Tuning an antibody Fv against a Chromatiaceae UPF0235 protein

A phenylalanine set among the prolines of a loop near the C-terminus is the most distinctive residue of this site on UPF0235 protein SAMN05421783_105144, from Chromatiaceae. The antibody's light chain lies along that loop, while its heavy chain also reaches a neighbouring helix and strands. All structures and binding effects here are computed, so however plausible, they remain unmeasured predictions.

The target sequence is: MELTLRVKPRAPKDAFIGPDGDHYRVAIKAPPVEGKGNMALRKFIADAFGVAPSKVSVIGGEQSRYKRLRIQAPRSFPIPVKPRSQ

The starting Fv is: VH: QVQLVQSGAEVKKPGSSVKVSCKASGYTYKHSSAHWVRQAPGQGLEWIGYILIQTGGAEYNQKFKDKATITADESTNTAYMELSSLRSEDTAVYYCARPPYGLEYWGQGTLVTVSS VL: DIQMTQSPSTLSASVGDRVTITCSASSSVEYLHWYQQKPGKAPKLLIYTTDELESGVPARFSGSGSGTEFTLTISSLQPDDFATYYCHQNQYSPLTFGQGTKVEVK

Backbone model:
Amino acid sequence: MELTLRVKPRAPKDAFIGPDGDHYRVAIKAPPVEGKGNMALRKFIADAFGVAPSKVSVIGGEQSRYKRLRIQAPRSFPIPVKPRSQ
Amino acid sequence: QVQLVQSGAEVKKPGSSVKVSCKASGYTYKHSSAHWVRQAPGQGLEWIGYILIQTGGAEYNQKFKDKATITADESTNTAYMELSSLRSEDTAVYYCARPPYGLEYWGQGTLVTVSS
Amino acid sequence: DIQMTQSPSTLSASVGDRVTITCSASSSVEYLHWYQQKPGKAPKLLIYTTDELESGVPARFSGSGSGTEFTLTISSLQPDDFATYYCHQNQYSPLTFGQGTKVEVK
Repeated sequence: MELTLRVKPRAPKDAFIGPDGDHYRVAIKAPPVEGKGNMALRKFIADAFGVAPSKVSVIGGEQSRYKRLRIQAPRSFPIPVKPRSQ
Repeated sequence: QVQLVQSGAEVKKPGSSVKVSCKASGYTYKHSSAHWVRQAPGQGLEWIGYILIQTGGAEYNQKFKDKATITADESTNTAYMELSSLRSEDTAVYYCARPPYGLEYWGQGTLVTVSS
Repeated sequence: DIQMTQSPSTLSASVGDRVTITCSASSSVEYLHWYQQKPGKAPKLLIYTTDELESGVPARFSGSGSGTEFTLTISSLQPDDFATYYCHQNQYSPLTFGQGTKVEVK
């Protein structure tokens, strides 16, 4: 399962915000520095989709607020996934 | 102990509107969304749309985007759906449903009857 | 939109029968869910993410499949299992359901 996200860093809490074109907006409390943002994002997504953080990987946009994530064997579905645009 | 309780059945005239409520209790999933699903008499299930309880972000099945408006009140953990310009074809049972495992929890359904 | 087509639409069976219902998606999905519905009641989740049993669902229910083809199996039909079954995908918007399979007494 792949997610295409637009991350808002330094938010007051971790939350899904809503769809935005080809991306889903997500708020992350952590600052966007030195992998801290990506670690916090992976933990948030893992918790939301009911898997261990090791089942969530950043597969694109590691240094960008526009990220692609892969989730292995999710058990919860908090949001529907938008198909990737070509 | 999760319960989704919907407002009662409605009988409406064509051209009017109706607002259905769905209150969740015992629901602790922090990534909260509320979905609405319709079932016309003797028919299958059709997804209408959802709302994120915390942010108000919503998405609709294009079939229903001019028919349904979904709102939420986070403080009461209640979702609402308003159906406008009612027609006899809108007669159905309307369900609310919530994650996490697929649509795991369902309300009891609200019958909306539009008599012509 | 991903169309979900169930087969058969109606199934006549006896208690003790092995029942198999298939769901075909118009394009590939990673995960599929199965619901049971009885007249006058809301749908009830049976199987989530293709093959995981919901809490309280009897072990005679199982799910399998991948890609575009998925199966719900009841290993030995019980009287409580006469109902309509729906497959569902919630991976892609709009969310879609199969048209339903009614399992009825032979």

Numbering runs sequentially along each chain. Each candidate makes one replacement in the running best, initially the starting Fv.

The first candidate is light-chain L95M in CDR-L3, where the leucine rests against target P80. Relative to the running best, it makes the predicted interaction weaker. No reliable pose emerges, so any reason is tentative, but flexible methionine may cradle the proline ring less well than branched leucine.

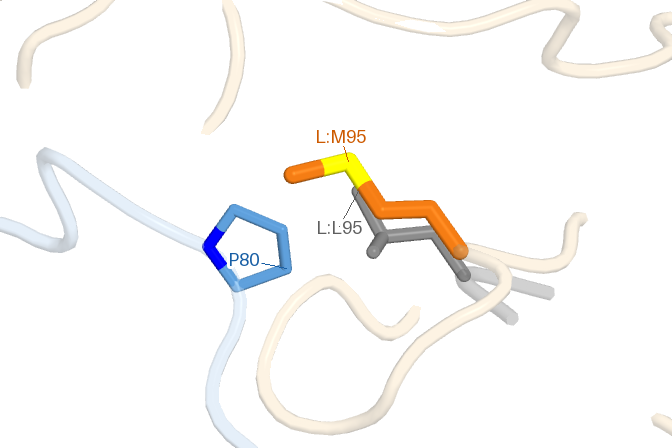
Light-chain L95M beside target P80, with the old side chain gray, the new one orange and target residues blue. Each close-up shows one of several predicted models, with close polar atoms joined by dashes; the text follows the consensus of the predictions, so the two can differ.

Light-chain V29I changes a CDR-L1 valine with no lasting target contact. When it is introduced, predicted binding is left essentially unchanged, and valine stays. Isoleucine also makes no consistent contact, and although light-chain E30 now meets target P74, that brings no evident benefit.

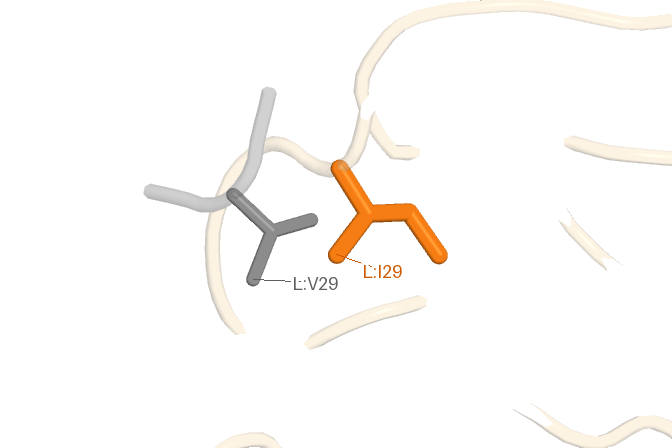
Light-chain V29I, with no target residue near enough to draw.

Heavy-chain Y29F alters a CDR-H1 tyrosine that hydrogen-bonds to the backbone of target A48. The modelled interaction loses a great deal of strength against the running best. The variant cannot be placed with confidence. Since only a hydroxyl is removed, that group may help seat the loop against the helix.

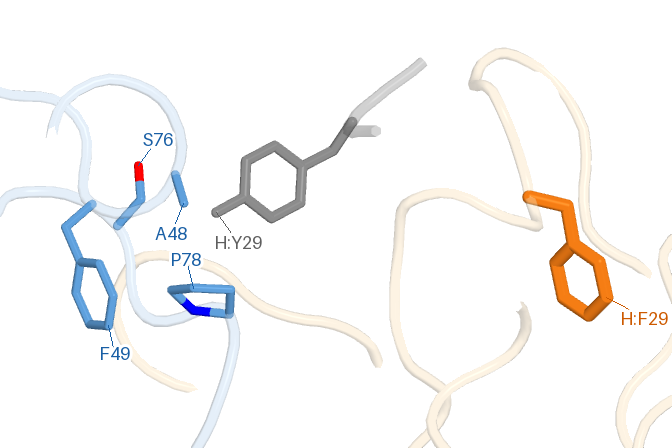
Heavy-chain Y29F overlaid on the earlier pose, with target A48, F49, S76 and P78.

Light-chain L32S replaces a CDR-L1 leucine that has no regular contact with the target. It makes the predicted interaction stronger and joins the running best. Serine stays off the target too, but light-chain E30 shifts from target M1 to P74, and light-chain Y31 gains a hydrogen bond to the P74 backbone. The effect looks indirect, perhaps because a smaller residue lets the loop settle differently.

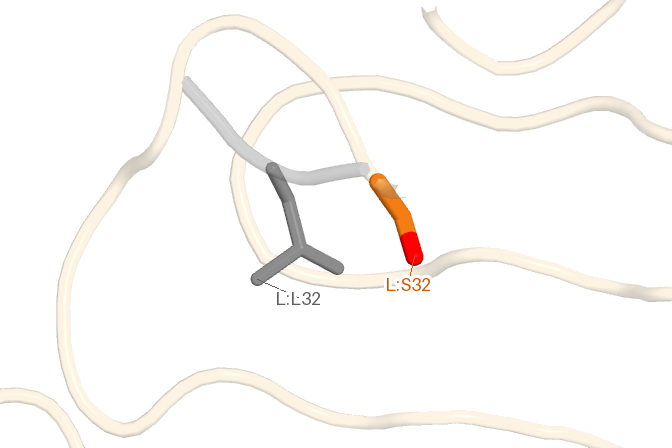
Light-chain L32S, with no target residue within drawing range.

Light-chain S93T involves a CDR-L3 serine that lies against target P80 and forms a backbone-to-backbone hydrogen bond with V81. With this replacement, predicted binding is weakened. Threonine keeps both interactions, so the contacts do not explain the loss, though its extra methyl may crowd a tight spot.

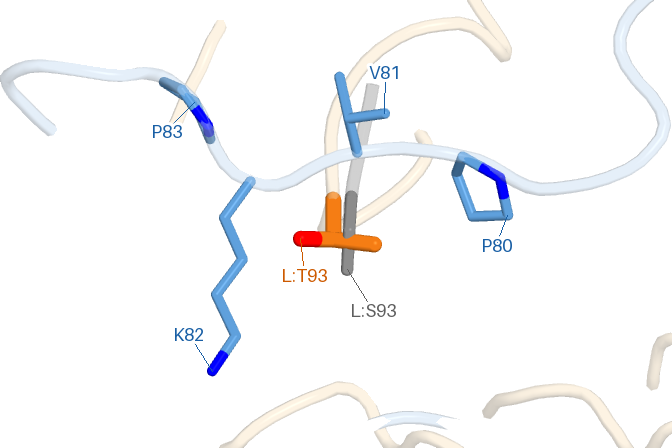
Light-chain S93T with target P80, V81, K82 and P83.

Light-chain S93F puts an aromatic ring in place of that same serine by target P80 and V81. The computed interaction falls far below the running best in strength, and no dependable pose is found. Together with threonine, this suggests little spare room where the two backbones meet.

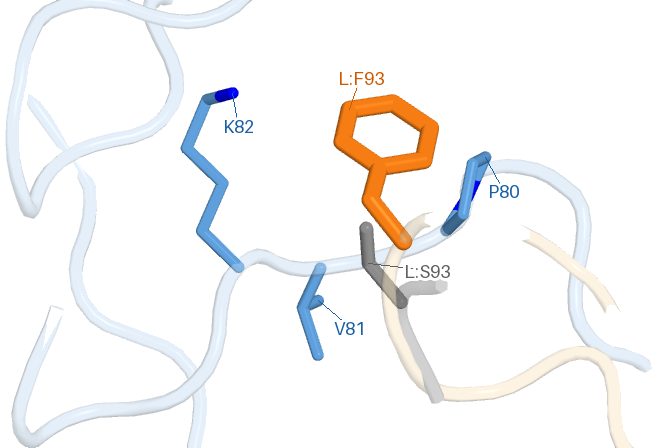
Light-chain S93F with target P80, V81 and K82.

Heavy-chain T55N changes a CDR-H2 threonine that both leans on target I17 and hydrogen-bonds to its backbone. It makes the predicted interaction much weaker, leaving the pose uncertain. Asparagine can form hydrogen bonds, but it has a different reach and no methyl, so it probably cannot do both jobs.

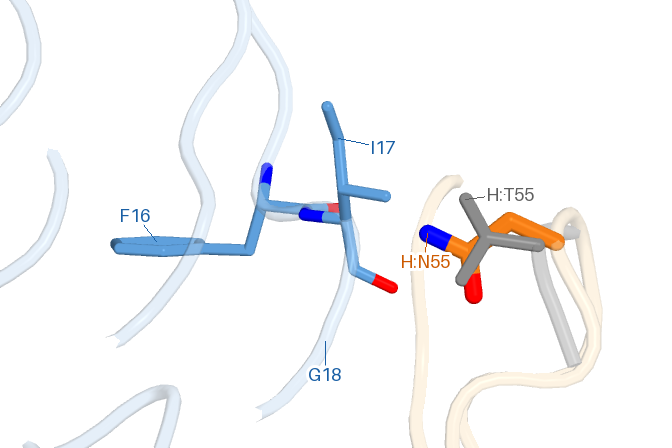
Heavy-chain T55N overlaid on the earlier pose, with target F16, I17 and G18.

Light-chain L95T returns to the leucine on target P80. When it is introduced, modelled binding is weakened. Threonine still touches P80, heavy-chain S33 and P100 gain hydrogen bonds to the backbone of target P78 and F77 respectively, and light-chain E30 slips from P74 back to M1. The added bonds evidently do not compensate. With methionine also losing, leucine's particular nonpolar shape seems to matter.

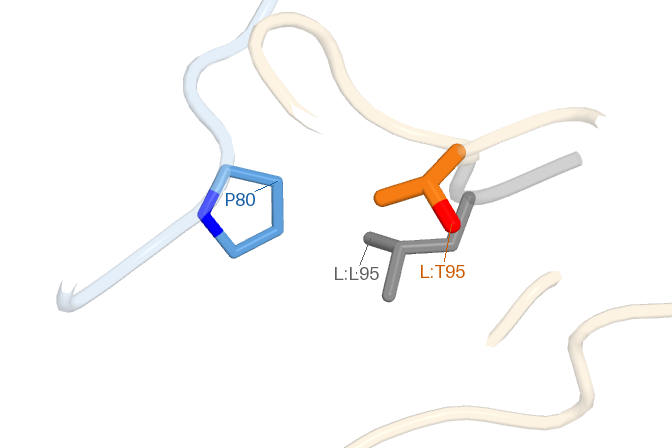
Light-chain L95T beside target P80.

Heavy-chain Q54Y replaces a CDR-H2 glutamine hydrogen-bonded to target K13. The variant's predicted interaction keeps about the strength of the running best, which retains glutamine. Tyrosine finds no stable partner, so the bond to a flexible lysine probably contributes little.

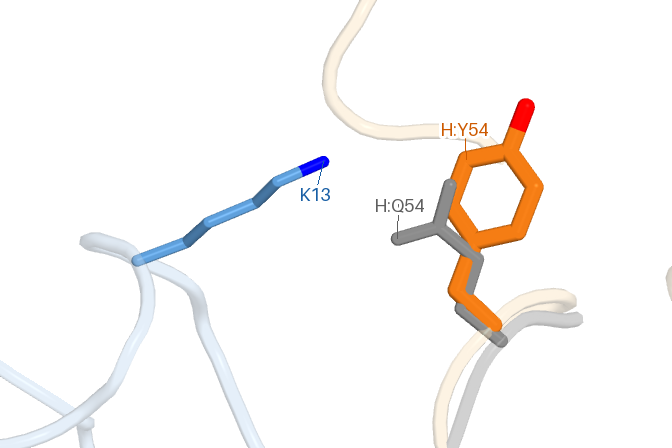
Heavy-chain Q54Y near target K13.

Heavy-chain G57E adds a side chain to a CDR-H2 glycine that just grazes target I17, G18 and P19. Relative to the running best, it makes the expected interaction far weaker, with no trustworthy pose. Glutamate may not fit so close to the strand, and its charge or the loss of glycine's backbone freedom could also hurt.

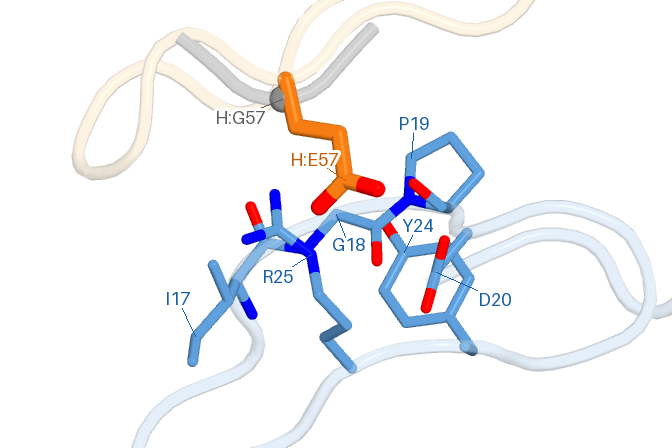
Heavy-chain G57E overlaid on the earlier pose, with target I17, G18, P19, D20, Y24 and R25.

Heavy-chain L52Y changes a CDR-H2 leucine nestled among target F16, I17 and Y24. When it is introduced, predicted binding is greatly weakened. The binding position becomes uncertain, plausibly because a long, rigid ring cannot fit the nonpolar space that leucine fills.

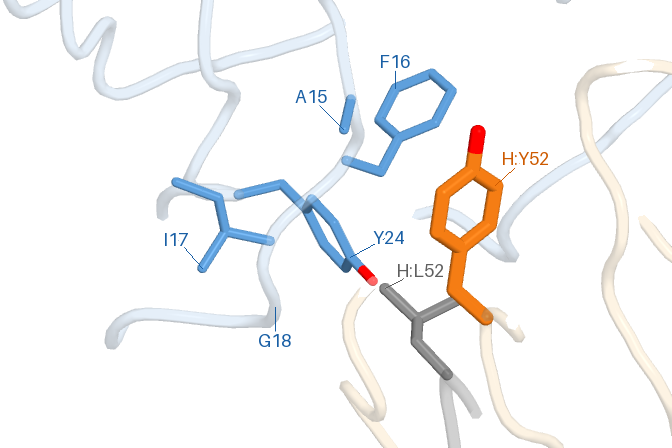
Heavy-chain L52Y with target A15, F16, I17, G18 and Y24.

Heavy-chain H31K replaces a CDR-H1 histidine that sits against target F16, F44, A48 and P78. The modelled interaction loses strength against the running best. Lysine leaves that patch and only brushes target D14, while the salt bridge from heavy-chain K30 to target D47 disappears. A charged, flexible side chain seems ill-suited to these nonpolar surroundings.

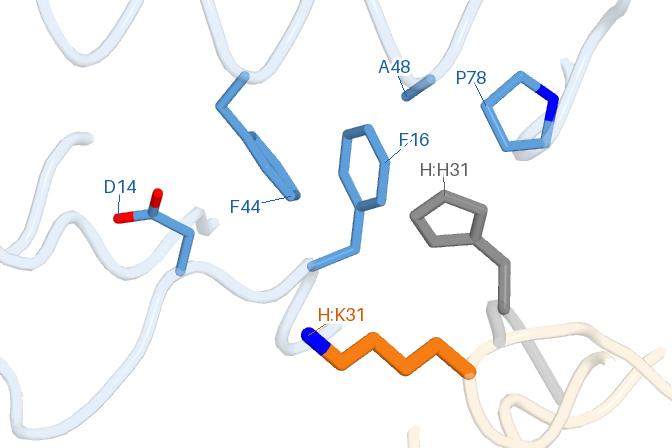
Heavy-chain H31K with target D14, F16, F44, A48 and P78.

Light-chain S32V revisits the CDR-L1 serine, which has no persistent target contact. It makes the predicted interaction neither stronger nor weaker, so serine stays. Valine also stays off the target, and light-chain Y31 loses its hydrogen bond to target P74. The earlier gain therefore more likely reflects removing leucine's bulk than forming that bond.

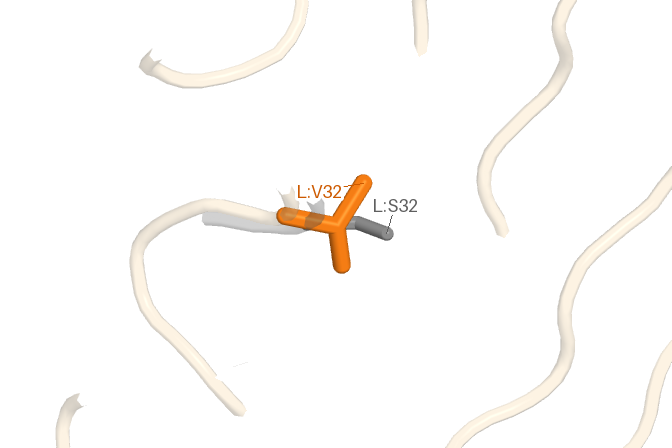
Light-chain S32V, with no target residue close enough to show.

Heavy-chain L52W again replaces the leucine among target F16, I17 and Y24. With it, computed binding is sharply weakened, and no convincing pose results. Tryptophan and tyrosine both fare badly, pointing to a size or shape limit despite the aromatic neighbours.

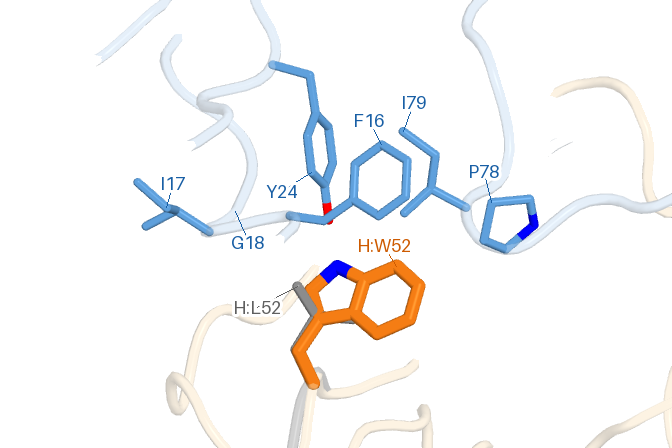
Heavy-chain L52W overlaid on the earlier pose, with target F16, I17, G18, Y24, P78 and I79.

Heavy-chain H31F changes the histidine against target F16, F44, A48 and P78. The variant's predicted interaction gains strength over the running best, and the replacement is kept. Phenylalanine touches the same residues, so the likely advantage is chemical: it preserves a flat ring while shedding polar nitrogens that are costly to bury.

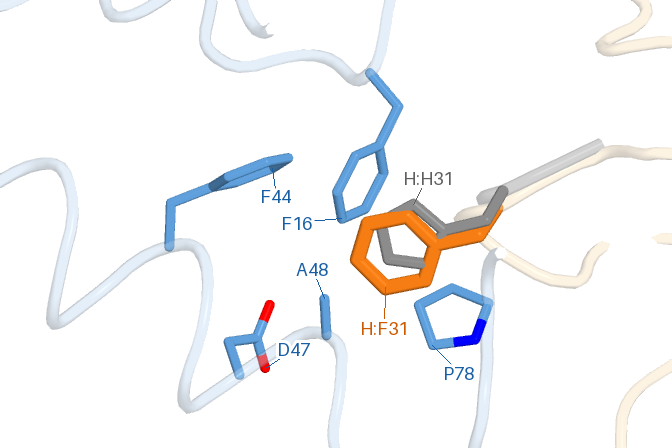
Heavy-chain H31F with target F16, F44, D47, A48 and P78.

Light-chain Y31V replaces a CDR-L1 tyrosine that lies along target P74, R75 and F77 and hydrogen-bonds to the P74 backbone. It makes the predicted interaction stronger and is carried forward. Valine touches only F77, while light-chain E30 gains contact with target A73. The contacts alone do not explain the gain, but a compact side chain may let the loop sit more comfortably.

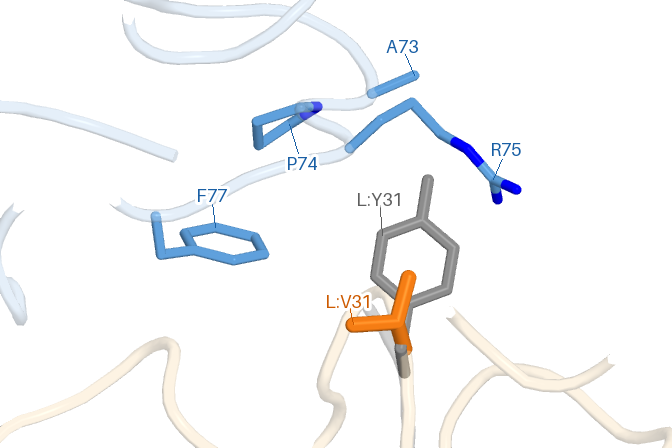
Light-chain Y31V with target A73, P74, R75 and F77.

The overall best combines heavy-chain H31F with light-chain Y31V and L32S. It has a confidently modelled interface and is predicted to bind far better than the starting Fv.

Its sequence is: VH: QVQLVQSGAEVKKPGSSVKVSCKASGYTYKFSSAHWVRQAPGQGLEWIGYILIQTGGAEYNQKFKDKATITADESTNTAYMELSSLRSEDTAVYYCARPPYGLEYWGQGTLVTVSS VL: DIQMTQSPSTLSASVGDRVTITCSASSSVEVSHWYQQKPGKAPKLLIYTTDELESGVPARFSGSGSGTEFTLTISSLQPDDFATYYCHQNQYSPLTFGQGTKVEVK

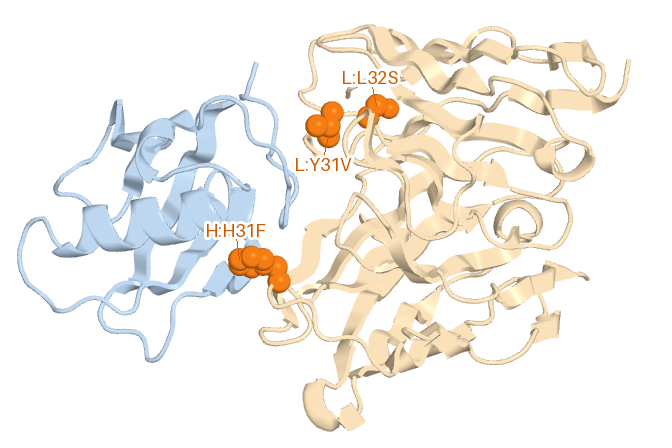
The final complex, with the target pale blue, the binder pale orange and side chains that differ from the start as orange spheres.

On the heavy-chain side, the predictions favor a nonpolar ring at position 31 for target F16, F44, A48 and P78, leucine at 52 against target F16, I17 and Y24, and threonine at 55 for target I17. They also favor keeping heavy-chain G57 and Y29, although that tyrosine's initial hydrogen bond is not among the final contacts. Heavy-chain K30 pairs with target D47 and heavy-chain Y50 bonds to target Y24, but neither is varied here.

On the light-chain side, they favor compact residues: valine at 31 against target F77, serine or valine at 32, and serine at 93 where the backbone pairs with target V81, with leucine at 95 covering target P80. The replacements to avoid are lysine at heavy-chain 31, large aromatics at heavy-chain 52, glutamate at heavy-chain 57 and extra bulk at light-chain 93. Overall, the modelled site seems to reward well-fitted nonpolar side chains more than extra size or additional hydrogen bonds.